A binder for this DUF427 domain-containing protein faces a chemically mixed surface, where nonpolar side chains lie among charged groups and exposed backbone. Covering such a site means displacing water while finding new partners for the polar atoms that become buried. All structures and binding outcomes described here are computed, and none has been measured.

Target sequence: MSDHITIRKAPGKWSVRSGGAILGESSDALELSEGDLPPVIYFPRADIAMAFLDRSDKTTHCPHKGDASYYSIVNRSSVTKDAVWSYEDPLPAMERIKGYLAFVLSDSVKVEQI

Starting minibinder, 69 residues: GEVERLIREVQAMLDRGTLSQRRRQLFRILLAQLRAMGGEPESPIPRRYLERMIRELERIKDAYYREQQ

Here is the predicted structure of the unmutated complex.
Amino acid sequence: MSDHITIRKAPGKWSVRSGGAILGESSDALELSEGDLPPVIYFPRADIAMAFLDRSDKTTHCPHKGDASYYSIVNRSSVTKDAVWSYEDPLPAMERIKGYLAFVLSDSVKVEQI
Amino acid sequence: GEVERLIREVQAMLDRGTLSQRRRQLFRILLAQLRAMGGEPESPIPRRYLERMIRELERIKDAYYREQQ
């Protein structure tokens, strides 16, 4: 059992879709692994269509990473609430993911290697 | 209409030789969404979505022109 966090360049190219529409693709995504949790893909903000994201009031706290800010995704005919998080000012150990975007996976939000 | 004009504008941006791969991909994403509209929006929800696409176009163009300086 491990509770450490590792960050590496995610191999290959990754995409994220919401409501069937692509929001971004990146060859520069990062893969964060934490203990037994599923790995999380963090996208550079520069690779994401940010105009479709609205900052929300939701925040969460991780004692290892800091405070996460959340965004909702505006789709063609719906809003997927609080589906994106980012550590805008992470703890020093997590500096590598500062400002990157990670996505709450669901039936409508998919992250895939392509 | 406005959707067709935006499609032409995005296509013109994609034709520029100085466009980085990152910005090219963002314009391709935007173009795909514009084409999926299927025509001019006539109700509030699709209209607000078109407004988001306009903002995205402006965002990518602003970054491109800043880099040209």
């Amino acid at each position: 059992m491990s509770d450490h966090i590792t960050i590496r360049k995610a191999p290959g190219k990754w995409s994220v879709r919401s409501g069937g529409a692509i929001l971004g693709e990146s060859s520069d995504a990062l893969e964060l692994s934490e203990g037994d949790l599923p790995p999380v893909i963090y996208f550079p903000r520069a690779d994401i269509a940010m105009a479709f994201l609205d900052r929300s009031d939701k925040t969460t706290h991780c004692p290892h990473k800091g405070d996460a800010s959340y965004y909702s995704i505006v789709n063609r005919s719906s809003v997927t609430k609080d589906a994106v998080w980012s550590y805008e000012d992470p703890l020093p150990a997590m500096e590598r993911i500062k400002g990157y975007l990670a996505f709450v996976l669901s039936d409508s939000v998919k992250v895939e290697q392509i | 209409g406005e959707v067709e004009r935006l499609i032409r504008e995005v296509q013109a941006m994609l034709d520029r030789g100085t466009l980085s791969q990152r910005r090219r991909q963002l314009f391709r994403i935007l173009l795909a969404q514009l084409r999926a509209m299927g025509g001019e929006p006539e109700s509030p929800i699709p209209r607000r979505y078109l407004e988001r696409m306009i903002r995205e176009l402006e965002r990518i163009k602003d970054a491109y022109y800043r880099e040209q300086q």

The starting design meets the target with its second and third helices. Helix 2 runs from target Asp28 and Asp47 along the strand bearing Ile22 to Glu25, while helix 3 crosses target Phe52 and reaches the loop containing Arg76. Each trial modifies the best design so far, called the reference, and is compared with it.

## Trial 1: Ile7Ala

Ile7Ala ranks worse than the starting design and is not kept. Binder Ile7 lies in helix 1 and has no consistent contact with the target, and the variant cannot be placed reliably, so contacts do not explain the result. The larger side chain may help support the binder's own fold.

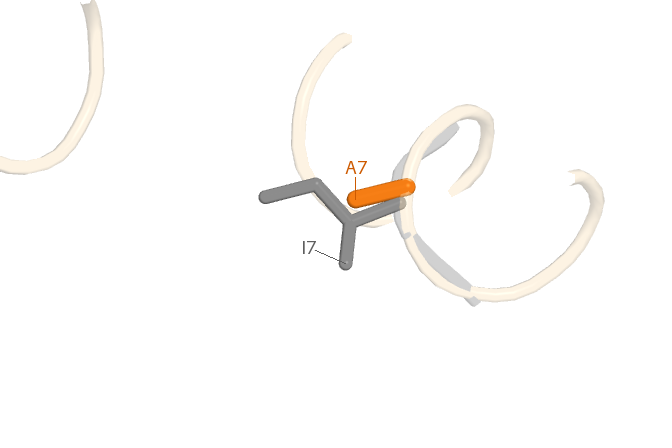
Ile7Ala, with the old side chain gray and the new one orange; target residues, blue in the close-ups, are too distant to appear here. Here and below, any dashes link polar atoms that lie close in one sampled model; the description keeps to bonds found in a majority of the models.

## Trial 2: Gln33Ile+Arg59Ala

Gln33Ile+Arg59Ala gives a large predicted loss and is discarded. In the reference, Gln33 on helix 2 hydrogen-bonds to the backbone of target Ile22 and rests against Phe52. Arg59 on helix 3 bonds to the backbone of target Ile48 and lies against Met50. Neither new side chain can form hydrogen bonds, but the variant's binding geometry is uncertain, and this trial cannot apportion the loss.

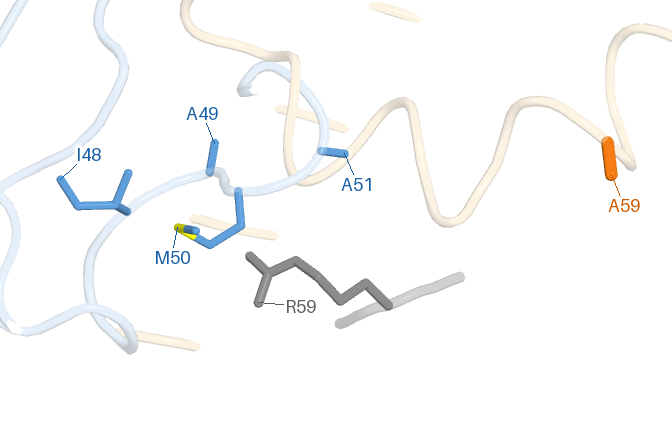
Arg59Ala, with the variant superimposed on the reference pose beside target Ile48, Ala49, Met50 and Ala51.

## Trial 3: Tyr49Phe

With Tyr49Phe, predicted binding is reduced, so tyrosine stays. Binder Tyr49, on helix 3, nestles against target Phe52, Val74, Asn75 and Arg76. Phenylalanine keeps the ring and lacks only the hydroxyl, which suggests that this partly polar setting suits a polar tip. No dependable model of the variant complex is available to show what changes.

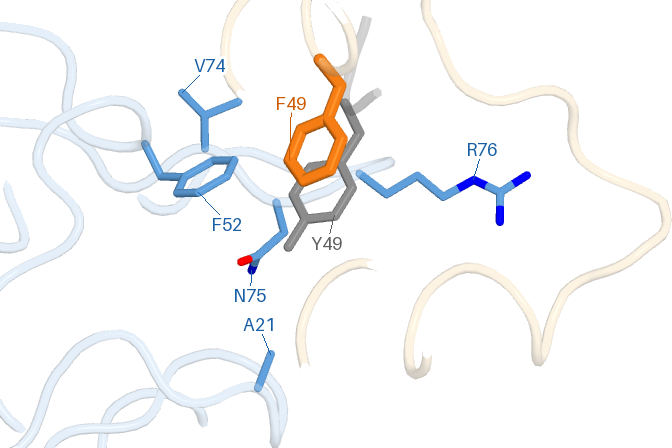
Tyr49Phe with target Ala21, Phe52, Val74, Asn75 and Arg76.

## Trial 4: Arg59Ala

Arg59Ala alone is predicted to bind more weakly and is dropped. Alanine cannot reproduce the arginine's hydrogen bond to the target Ile48 backbone and has little reach toward Met50, although the variant's placement is too uncertain to establish the cause. The loss is smaller than in trial 2, implying that Gln33Ile adds a cost of its own there.

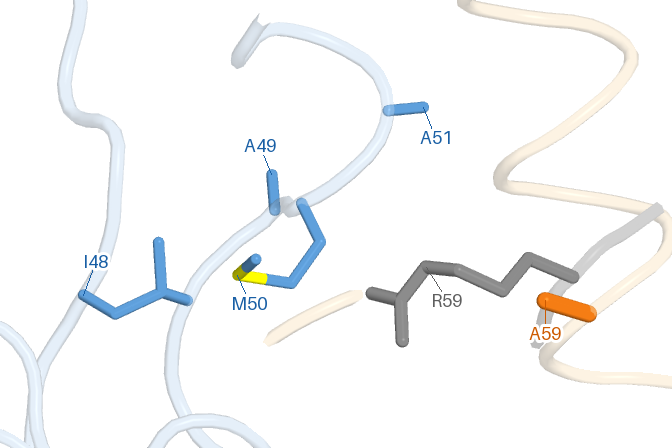
Arg59Ala beside the target segment from Ile48 to Ala51.

## Trial 5: Leu26Gln

Leu26Gln ranks far better and becomes the reference. Binder Leu26, on helix 2, only grazes target Ala46 through Ala49, whereas glutamine hydrogen-bonds to the Ala46 backbone. An amide probably suits this position because it satisfies an exposed backbone group that leucine cannot.

The interface also adjusts elsewhere. Binder Ile29 gains contact with target Glu25, and target Arg76 gains packing from binder Met37 and a hydrogen bond from the Ser43 backbone. Binder Arg22 and Gln25 lose their packing against target Asp47 and Glu25, respectively.

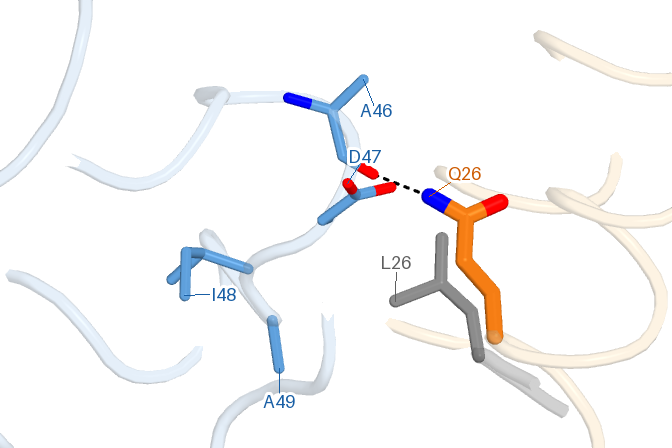
Leu26Gln with target Ala46, Asp47, Ile48 and Ala49.

## Trial 6: Arg22Glu+Glu40His

Predicted binding is greatly reduced by Arg22Glu+Glu40His, and neither substitution is retained. Arg22 on helix 2 forms salt bridges with target Asp28 and Asp47 and touches Ala46, while Glu40, in a binder loop, merely brushes target Arg76. The variant has no reliable bound arrangement. Repulsion between the new glutamate and the aspartates is a plausible cause, though the pairing leaves each substitution's share open.

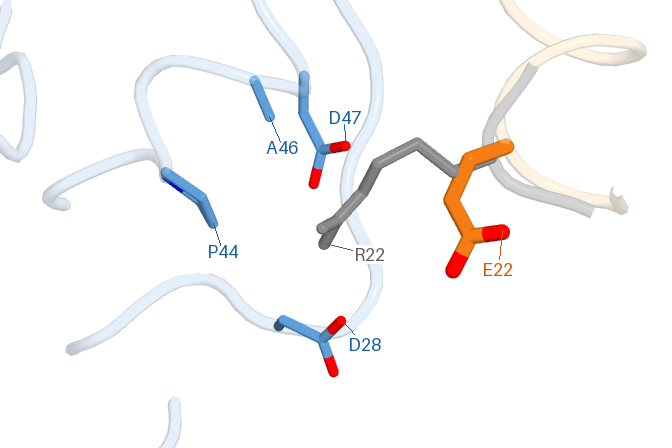
Arg22Glu with target Asp28, Pro44, Ala46 and Asp47.

## Trial 7: Ile29Gln

Ile29Gln leaves predicted binding essentially unchanged, and the reference keeps isoleucine. On helix 2, Ile29 lies over target Gly24 and Glu25, whereas glutamine leans on Ile22. Binder Gln25 trades its hydrogen bond to the target Glu25 side chain for bonds to Lys13 and the Glu25 backbone, along with packing against Glu25. Binder Arg22 loses contact with target Ala46, and Glu56 loses a bond to the target Met50 backbone. These changes appear to offset one another.

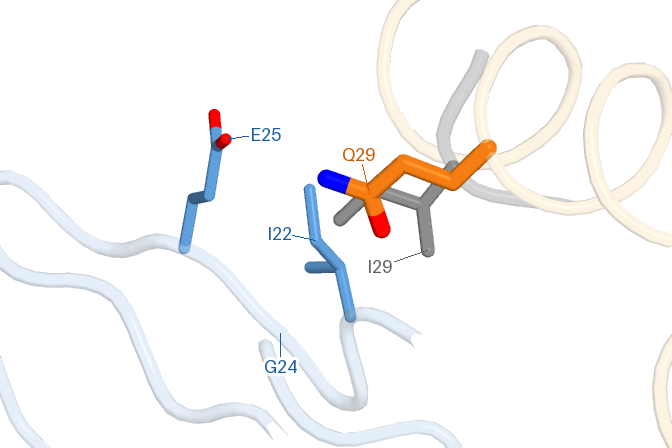
Ile29Gln over target Ile22, Gly24 and Glu25.

## Trial 8: Gln25Arg+Pro46Asp

Gln25Arg+Pro46Asp is predicted to bind more tightly, and both substitutions are carried forward. On helix 2, Gln25 hydrogen-bonds to target Glu25; arginine instead lies along that residue, bonds to its backbone and forms a salt bridge with Asp47. On helix 3, the packing of Pro46 against target Arg76 gives way to a salt bridge from aspartate. Arg76 also gains hydrogen bonds to the backbone of binder Ala36 and Met37, replacing the Met37 packing and the Ser43 bond.

Each new charge meets an opposite one, which probably underlies the gain, but neither substitution can be credited separately.

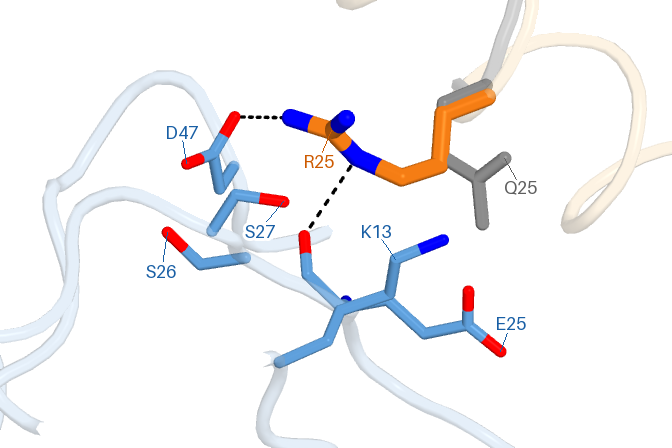
Gln25Arg with target Lys13, Glu25, Ser26, Ser27 and Asp47.

## Trial 9: Arg59Ser

Arg59Ser ranks about level with the reference and is not adopted. Serine gives up the arginine's contacts with target Ile48 and Met50, and binder Glu56 loses its packing against target Ala51 and Phe52. The contacts do not explain why this is tolerated when alanine in trial 4 is not. Either serine's polarity or the substitutions acquired since then could account for the difference.

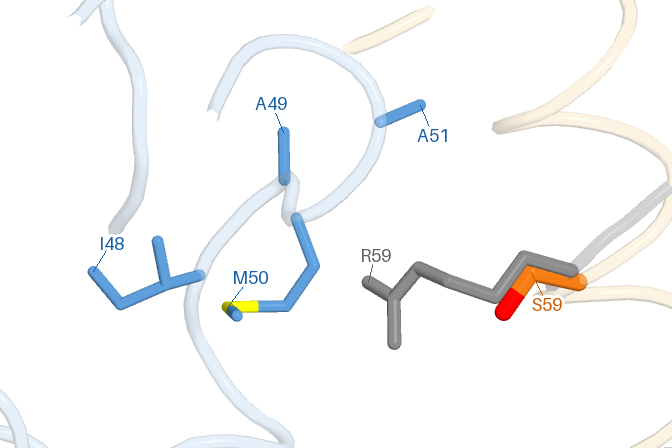
Arg59Ser beside target Ile48, Ala49, Met50 and Ala51.

## Trial 10: Tyr49Phe

Tyr49Phe, applied to the current reference, produces a large predicted loss and is rejected. Both rings sit against target Phe52, Asn75 and Arg76, so no lost contact accounts for the outcome. Together with trial 3, the result indicates that the hydroxyl matters in both backgrounds, perhaps through solvation or polar interactions near the target loop.

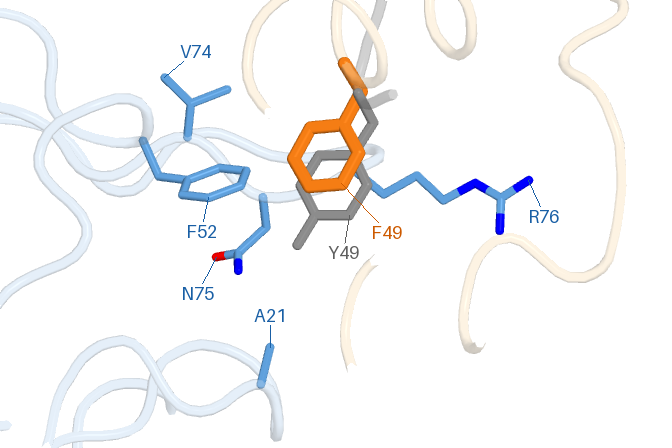
Tyr49Phe near target Ala21, Phe52 and Val74 to Arg76.

## Trial 11: Arg22Lys

Arg22Lys makes little difference to predicted binding, and arginine remains in the reference. Lysine preserves the salt bridges to target Asp28 and Asp47 but not the contact with Ala46. Binder Arg25 switches its salt bridge from target Asp47 to Glu25, and Arg59 gains a bond to the target Ala46 backbone. Binder Ile29 and Gln33 lose packing against target Gly24 and Phe52, respectively. Positive charge seems more important at binder position 22 than the shape of the group carrying it.

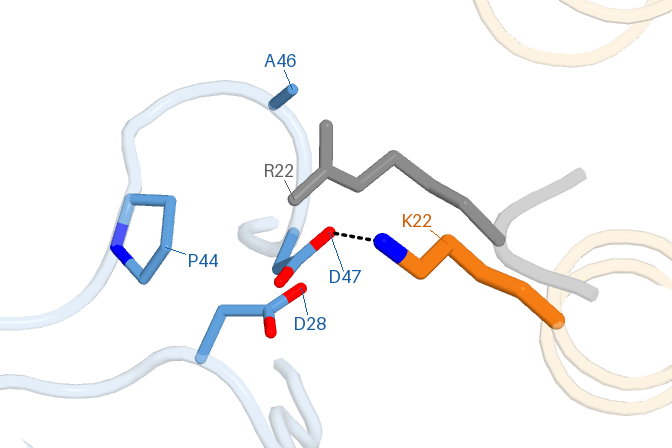
Arg22Lys with target Asp28, Pro44, Ala46 and Asp47.

## Trial 12: Leu34Ile

Leu34Ile ranks about the same and is not taken forward. Neither side chain at this helix 2 position makes a persistent contact with the target. Exchanging one hydrophobic isomer for another presumably leaves the binding face undisturbed.

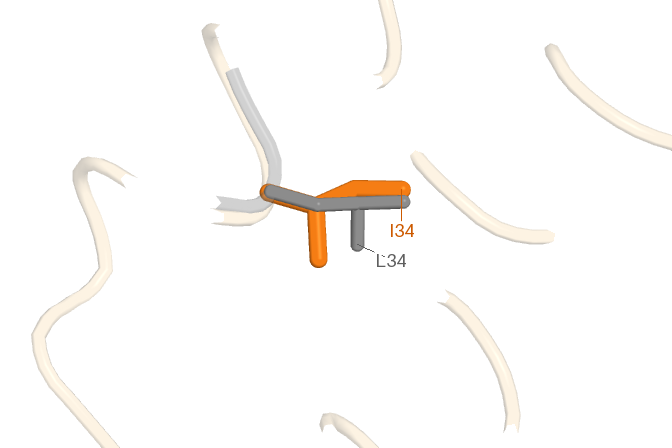
Leu34Ile, with no target residue near enough to be drawn.

## Trial 13: Arg22Lys+Met37Gly

Arg22Lys+Met37Gly is predicted to bind much more weakly and is set aside. Binder Lys22 still pairs with target Asp28 and Asp47, and Arg25 again loses its bridge to Asp47. At the other end of helix 2, Gly37 scarcely reaches target Arg76, which loses its hydrogen bonds to the binder backbone at positions 36 and 37 and its salt bridge with Asp46.

Because Arg22Lys alone is neutral, the loss points to Met37Gly, at least in this combination. Glycine has the same backbone bonding groups, but its flexibility may loosen the helix end that presents them.

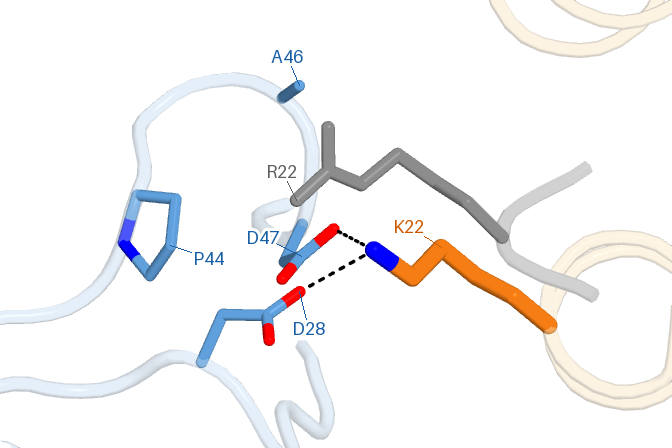
Arg22Lys from the paired substitution, with target Asp28, Pro44, Ala46 and Asp47.

## Trial 14: Arg22Glu

Arg22Glu on its own ranks far worse, leaving the reference in place. The salt bridges to target Asp28 and Asp47 disappear, as does the contact with Ala46, and glutamate only skims Asp47. Binder Glu56 also loses its bond to the target Met50 backbone. Given the tolerance for lysine, the likely explanation is that this acidic patch attracts a cation and repels a carboxylate.

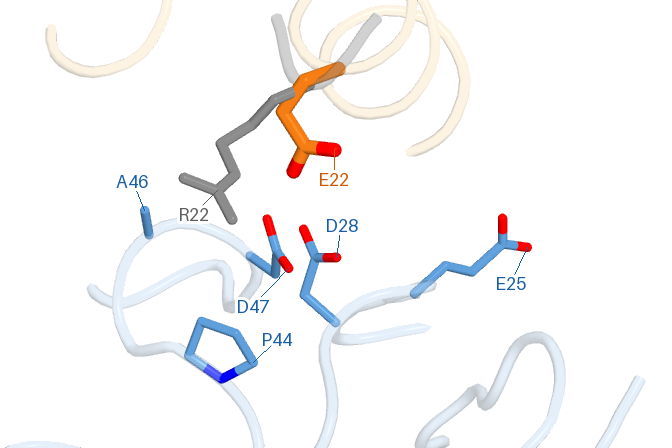
Arg22Glu with target Glu25, Asp28, Pro44, Ala46 and Asp47.

## Trial 15: Gln33Arg

Gln33Arg brings a predicted gain and joins the reference. Like glutamine, arginine on helix 2 hydrogen-bonds to the backbone of target Ile22 and rests against Phe52, so the contact partners alone do not explain the improvement. Its longer chain and guanidinium group may make the same interactions with better geometry.

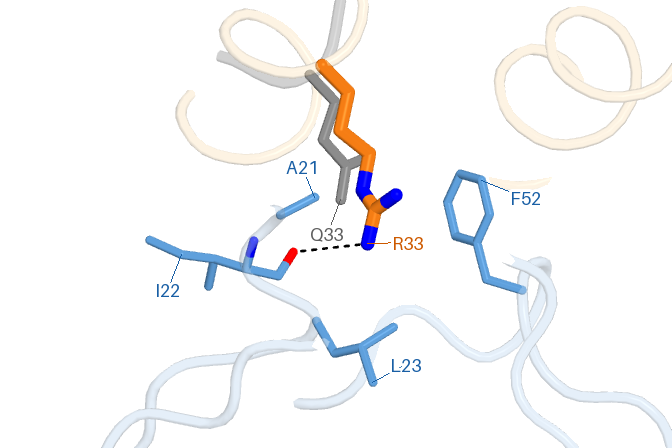
Gln33Arg with target Ala21, Ile22, Leu23 and Phe52.

## Trial 16: Arg33Ile+Glu56Ala

Arg33Ile+Glu56Ala sharply reduces predicted binding and is not kept. Binder Ile33 still touches target Phe52 but cannot bond to the Ile22 backbone. On helix 3, Glu56 lies against target Ala49, Ala51 and Phe52 and hydrogen-bonds to the backbone of Met50 and Ala51, whereas alanine retains only a glancing contact with Ala51. Binder Ala36 loses its bond to target Arg76 and Arg59 its packing against target Met50, although Met37 gains packing against Arg76.

Both substitutions remove partners for the target backbone, a probable source of the loss, but their individual effects are unresolved.

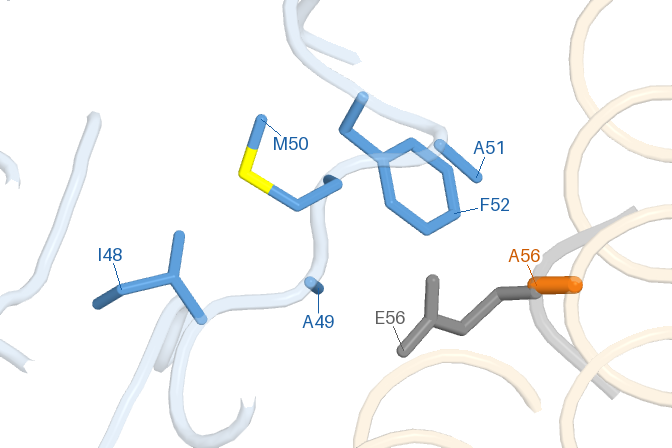
Glu56Ala beside the target segment from Ile48 to Phe52.

## Trial 17: Arg55Trp

With Arg55Trp, predicted binding is about unchanged, and the reference stands. Arg55 on helix 3 makes marginal contact with target Ala51, and tryptophan settles against that residue more fully. A large ring meeting a small side chain at the rim of the interface apparently adds little.

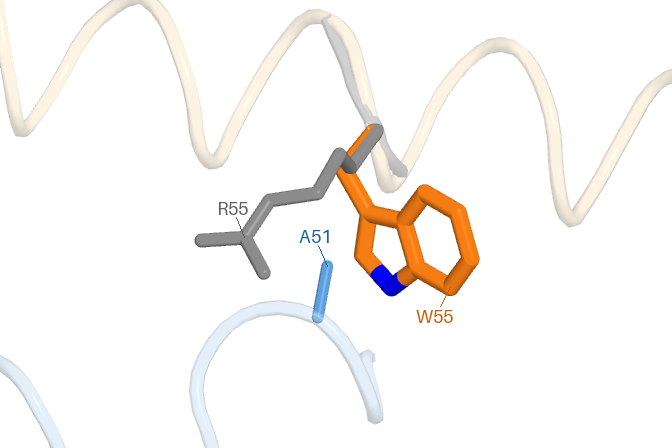
Arg55Trp next to target Ala51.

## The best design and what the target favors

The best design carries Gln25Arg+Leu26Gln+Gln33Arg+Pro46Asp. It ranks far better than the start, and its interface is predicted with confidence.

Final sequence: GEVERLIREVQAMLDRGTLSQRRRRQFRILLARLRAMGGEPESPIDRRYLERMIRELERIKDAYYREQQ

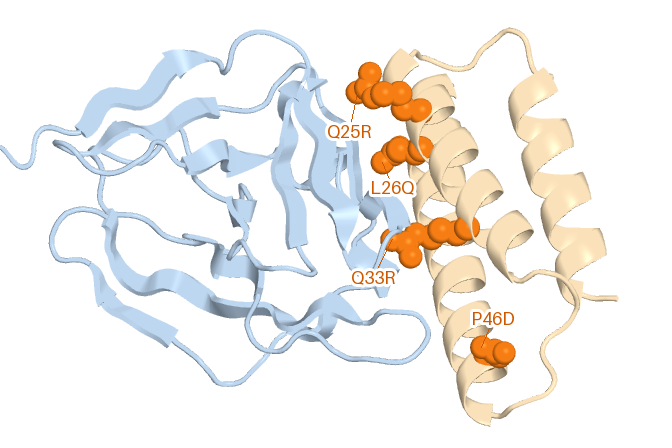
The whole final complex, with the target pale blue, the binder pale orange and the side chains that differ from the start as orange spheres.

Along binder helix 2, the predictions favor positive charge facing target Asp28 and Asp47, with either arginine or lysine at position 22. They also favor side chains that hydrogen-bond to exposed target backbone: glutamine at position 26 for Ala46, and arginine over glutamine at position 33 for Ile22. Binder Arg25 and Asp46 are favored as a pair, complementing target Asp47 and Arg76, although Arg25 also lies near the like charge of target Lys13.

On helix 3, the predictions prefer tyrosine to phenylalanine at position 49. Binder Tyr49, Arg52, Met53 and Glu56 gather around target Phe52, with Arg52 also pairing with target Asp54 and Glu56 bonding to the target backbone. Positions 52 and 53 are untested, and position 56 is varied only in combination.

The changes to avoid are a negative charge at binder position 22, removal of the Tyr49 hydroxyl, truncation of Ile7 to alanine and, judging from paired substitutions, glycine at 37 or isoleucine at 33. Positions 29, 34 and 55 accept the substitutions tried without a predicted gain, while the evidence for shortening Arg59 is mixed. Overall, the models favor a binder that covers target Phe52, matches the charges on either side of it and supplies hydrogen bonds to the nearby backbone.